User: The target is the histone-like protein from Bundooravirus.

Target sequence: MAKYITRQITQTKVEAHIVKMNEDGTMIAEPIEPIVLEGNVSADKAQQKLNQLRKGDSPATVSKVEPTTDYYRMETTKFAELGEKIEAPEKTEQAV

Starting nanobody, numbered sequentially along the chain: EVQLVESGGGLVQAGGSLRLSCVASGITVREALMAWYRQPPGNERDWVATIFYSFTKLADSVKGRFTVSRDNAKNTLYLQMNSLEPEDTATYYCWDALNNIWGQGTLVTVSS

Expert: All structures and binding effects here are model predictions, not experimental findings.

User: The first candidate changes T to S at position 50, in the binder's CDR2. Is that a gain or a loss for binding?

Expert: A large predicted loss. In the parent sequence, T50 rests against the target's M27, whereas the serine candidate has no reliable placement on the target. Serine keeps the hydroxyl but lacks threonine's methyl group, which may be what fits against the nonpolar methionine.

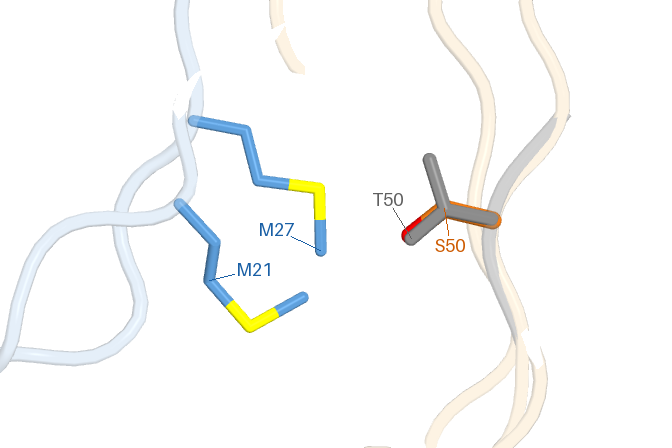
T to S at position 50, overlaid on the parent's pose near target M21 and M27, with the old side chain gray, the new one orange and target residues blue. The close-ups each come from a single predicted structure, whose polar contacts are dashed; the text follows the consensus of the predictions, so the two can differ.

User: Does F to I at position 52, also in CDR2, compromise binding relative to the parent sequence?

Expert: Yes, severely, according to the prediction. F52 lies against the target's strand residues H17, V19 and A29, and with isoleucine the binding mode becomes uncertain. Both side chains are hydrophobic, so the patch probably needs the breadth of a flat ring.

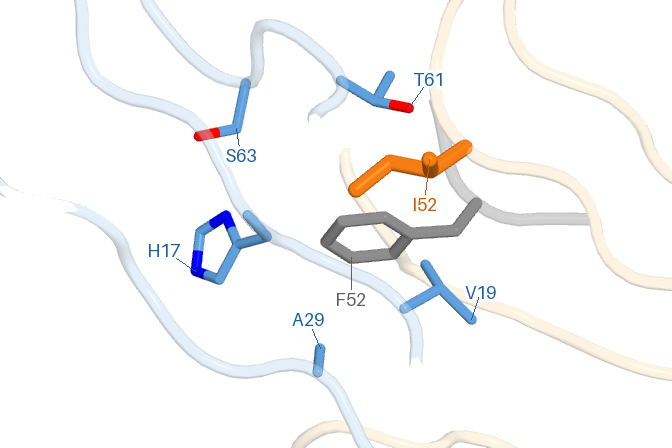
F to I at position 52, with target H17, V19, A29, T61 and S63.

User: Predict the direction in which F to Q at position 52 shifts affinity.

Expert: Downward; modelled affinity drops sharply. The ring's contacts with target H17, V19 and A29 give way to an unsettled complex. A flexible, polar glutamine is presumably poor cover for this largely nonpolar surface.

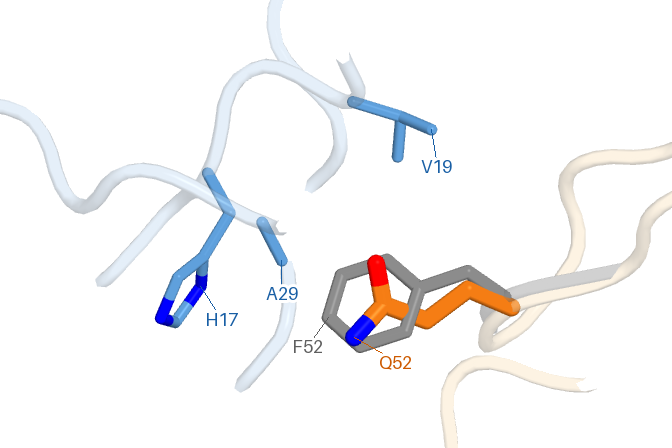
F to Q at position 52, overlaid on the parent's pose near target H17, V19 and A29.

User: Is L to K at position 98, in CDR3, a gain or a loss?

Expert: A predicted gain, and this candidate becomes the parent sequence. Neither leucine nor lysine touches the target consistently. Elsewhere, the binder's L33 picks up target A29 and its Y37 settles against target G25, while its W47 loses contact with target M27. Lysine may suit an exposed site better, but the contacts offer no direct explanation.

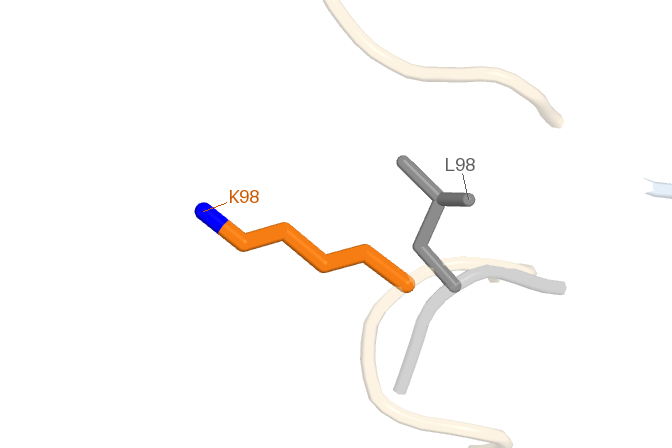
L to K at position 98, with no target residue close enough to draw.

User: Does pairing L to F at position 33, in CDR1, with Y to L at position 53, in CDR2, compromise binding?

Expert: Yes, the predicted loss is large. L33 nestles against target M27, I28 and A29, while Y53 touches target S63 and hydrogen-bonds to its backbone. The double mutant finds no dependable arrangement. Phenylalanine could crowd its site, and leucine cannot make that hydrogen bond, but the two effects cannot be separated.

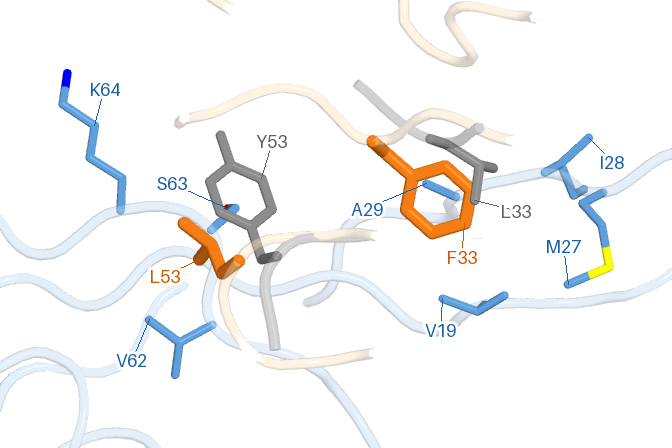
L to F at position 33 and Y to L at position 53, with target V19, M27, I28, A29 and V62 to K64.

User: Which way does F to Y at position 52 shift affinity?

Expert: Neither way; predicted affinity is about unchanged, so F52 stays. Tyrosine keeps the parent's contacts with target H17, V19, A29 and T61, and adds a hydrogen bond to H17. That bond may only repay the cost of taking the hydroxyl out of water. Alongside the isoleucine and glutamine results, this suggests that the aromatic ring is what matters.

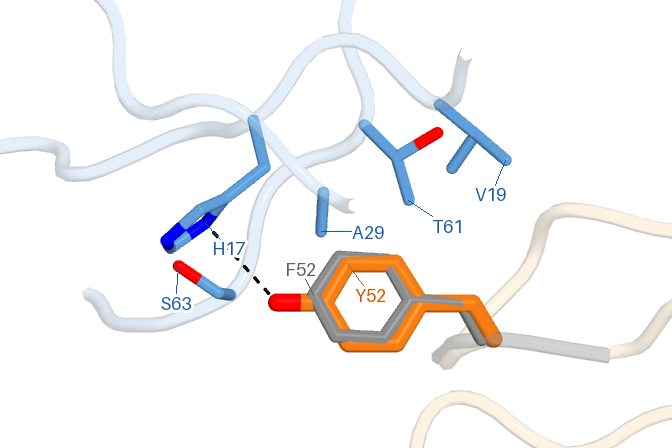
F to Y at position 52, with target H17, V19, A29, T61 and S63.

User: Would you call F to Y at position 55, in CDR2, a gain or a loss?

Expert: A gain in the prediction, so Y55 joins K98 in the parent sequence. Both rings lie against target V19 and T61, and no new hydrogen bond appears. The hydroxyl might suit a partly exposed edge of the interface, though the unchanged contacts leave the reason open.

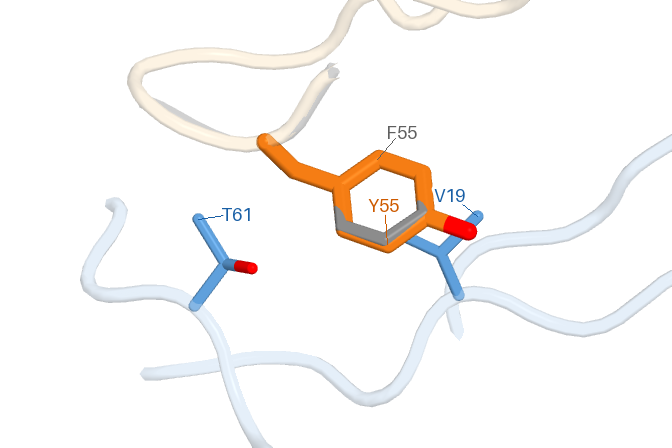
F to Y at position 55, with target V19 and T61.

User: Does T to Q at position 50 compromise binding?

Expert: Yes, computed binding is far weaker. Glutamine still meets target M27, as threonine does. The binder's Y37 and W47 even gain contact with M27, and its L33 reaches target V19, so the contacts alone do not explain the loss. Since the smaller serine also fares badly, the site seems to prefer threonine's compact, branched shape.

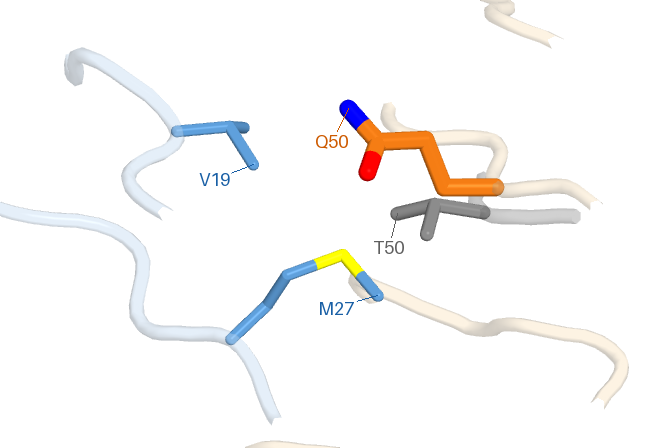
T to Q at position 50, with target V19 and M27.

User: Predict how affinity shifts with Y to R at position 53 plus S to T at position 54, both in CDR2.

Expert: Steeply downward, by the prediction. In the parent, Y53 holds target S63 and S54 just grazes target Q47 and T61, but this candidate cannot be placed with any certainty. A long, charged arginine or an extra methyl group could disturb the loop's fit, and either may be responsible.

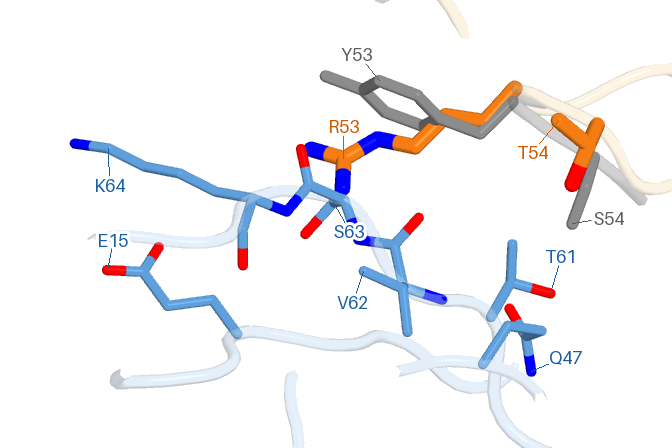
Y to R at position 53 and S to T at position 54, overlaid on the parent's pose near target E15, Q47 and T61 to K64.

User: Is L to I at position 33 a gain or a loss?

Expert: A large predicted loss. Leucine's fit against target M27, I28 and A29 is replaced by an ill-defined complex. Isoleucine is the same size but branches closer to the backbone, so this site appears to depend on shape as well as hydrophobicity.

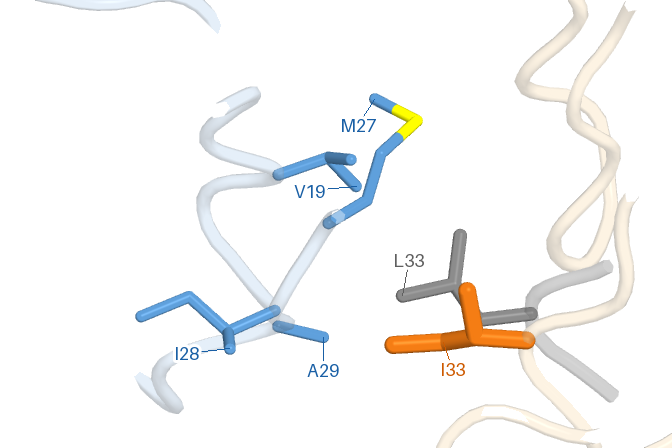
L to I at position 33, with target V19, M27, I28 and A29.

User: Does A to S at position 97, in CDR3, compromise binding?

Expert: No, it roughly matches the parent in predicted binding, and A97 stays. Alanine only brushes target M27, while serine hydrogen-bonds to that residue's backbone, and the binder's L33 also gains target V19. As at position 52, the new bond may be worth little more than the bonds to water it replaces.

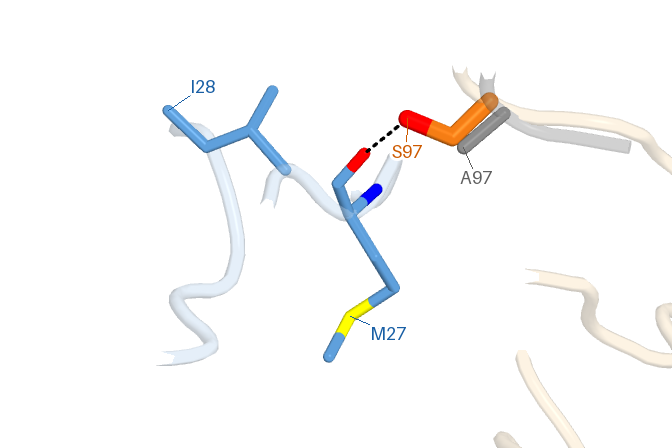
A to S at position 97, with target M27 and I28.

User: In which direction does Y to I at position 53 move affinity?

Expert: Neither; expected affinity stays about level, and the parent keeps Y53. Isoleucine still leans on target S63 but gives up the hydrogen bond to its backbone. That bond therefore looks dispensable, and its loss alone is unlikely to explain the earlier double mutants at this position.

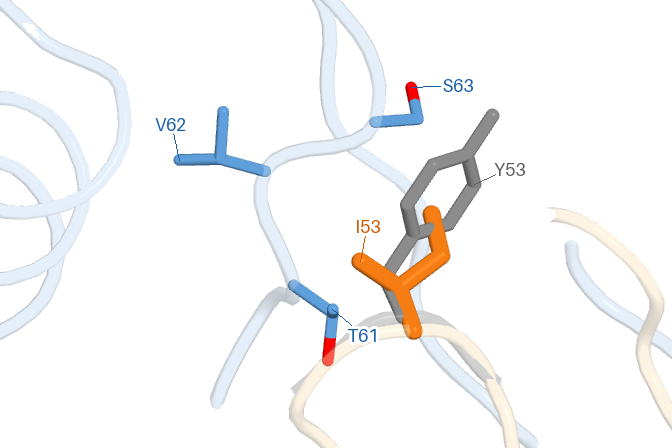
Y to I at position 53, with target T61, V62 and S63.

User: Gain or loss for L to R at position 33?

Expert: A heavy loss in the model. Leucine covers the nonpolar target residues M27, I28 and A29, whereas the arginine candidate has no convincing bound position. Burying a long, charged side chain there is probably costly, and the isoleucine result already suggests little freedom of shape.

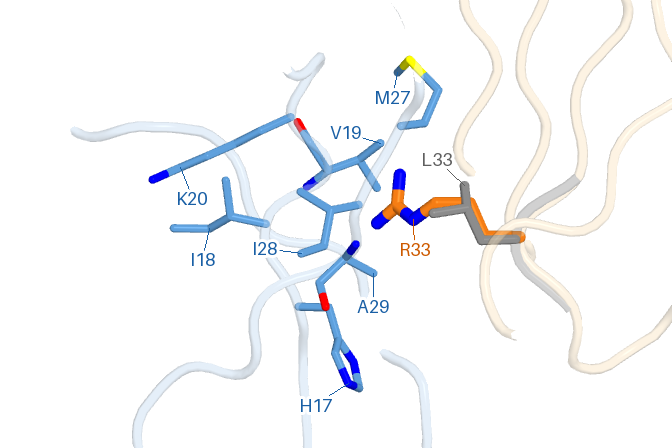
L to R at position 33, overlaid on the parent's pose near target H17 to K20 and M27 to A29.

User: Does Y to P at position 53, together with Y to F at position 55, compromise binding?

Expert: Yes, predicted binding falls a long way. The parent's Y53 engages target S63 and its Y55 covers target V19 and T61, but with both mutations the docking is unresolved. Earlier designs dock with F55, so proline's constraint on the loop is the likelier cause, although this candidate does not isolate it.

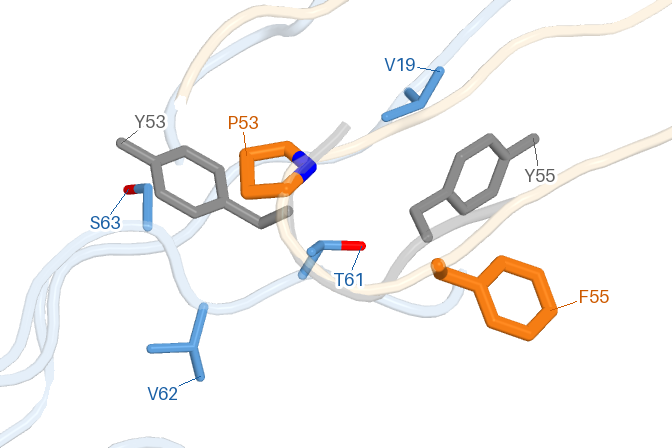
Y to P at position 53 and Y to F at position 55, overlaid on the parent's pose near target V19 and T61 to S63.

User: Predict the direction in which S to H at position 54 shifts affinity.

Expert: Downward; computed affinity drops. Serine makes only glancing contact with target Q47 and T61. Histidine hydrogen-bonds to target D44, presses against the helix residue Q47 and forms a hydrogen bond with T61 involving the backbone. These richer contacts do not account for the decline, though fitting in the larger polar ring may strain the loop.

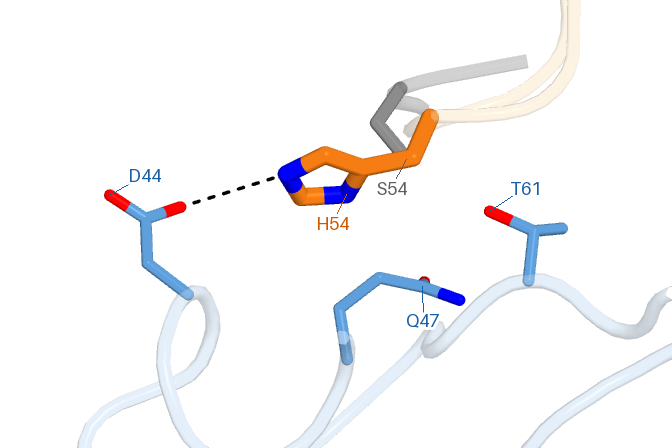
S to H at position 54, with target D44, Q47 and T61.

User: Is Y to P at position 55 a gain or a loss?

Expert: The prediction is a large loss. Tyrosine spans target V19 and T61, and with proline no trustworthy complex emerges. Proline removes the aromatic surface that phenylalanine and tyrosine both supply, and it may also distort the CDR2 backbone.

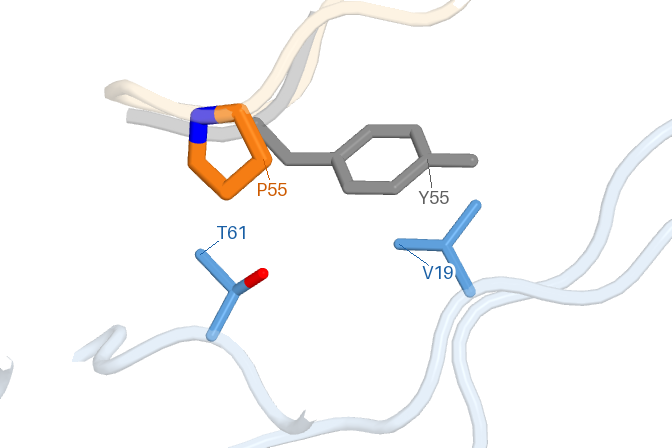
Y to P at position 55, overlaid on the parent's pose near target V19 and T61.

User: Does Y to H at position 53 with L to S at position 58, both in CDR2, compromise binding?

Expert: No, it is a predicted improvement, and both mutations are kept. Histidine stays against target S63 without tyrosine's backbone hydrogen bond, and position 58 has no lasting target contact before or after. The binder's W47 regains target M27, and its F52 extends to target S63. A smaller ring might let the loop settle closer, or serine might suit an exposed site, but neither mutation can be credited alone.

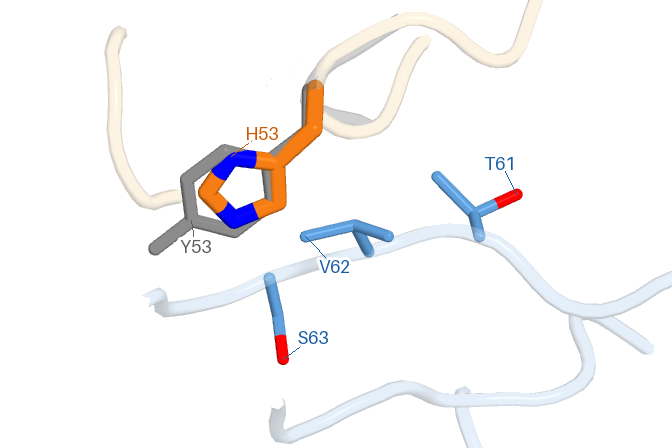
Y to H at position 53, with target T61, V62 and S63.

User: Which design is best overall?

Expert: That last candidate, which carries H53, Y55, S58 and K98. It is predicted to bind far better than the starting nanobody, and its modelled interface is well defined.

Final sequence: EVQLVESGGGLVQAGGSLRLSCVASGITVREALMAWYRQPPGNERDWVATIFHSYTKSADSVKGRFTVSRDNAKNTLYLQMNSLEPEDTATYYCWDAKNNIWGQGTLVTVSS

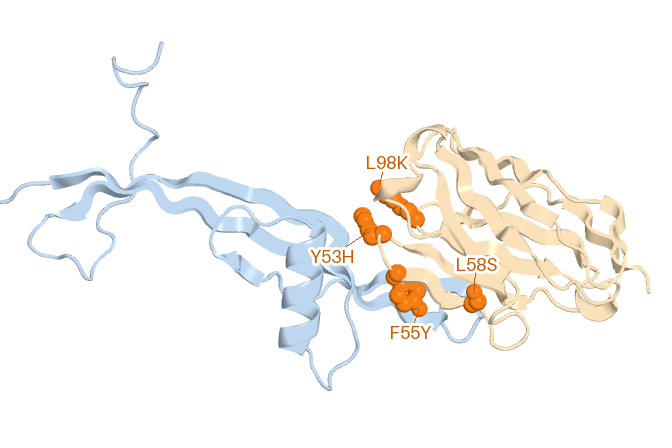
The whole final complex, with the target pale blue, the binder pale orange and side chains that differ from the start as orange spheres.

User: What does this target want from a binder?

Expert: The predictions favor close-fitting, mostly nonpolar cover for its strands. Target M27 is central, met by the binder's L33, W47, T50 and W95. W47 also reaches target M21, W95 touches target T26, and the binder's Y37 hydrogen-bonds to the backbone of target G25. Those three aromatic residues are never mutated, so their tolerance is unknown.

The favored side chains are leucine at position 33 and threonine at 50, where even close relatives fare badly. Position 52 calls for phenylalanine or tyrosine over target H17, V19 and A29, and position 55 for an aromatic ring, preferably tyrosine, over target V19 and T61. Position 53, beside target S63, is more permissive, accepting tyrosine, isoleucine or, alongside S58, histidine. Away from the contacts, lysine is preferred to leucine at 98.

The predictions argue against arginine at 33, nonaromatic replacements at 52, histidine at 54 and proline at 55, and probably at 53 too. They also give no reason to chase hydrogen bonds for their own sake, since those added at 52, 54 and 97 bring no computed gain.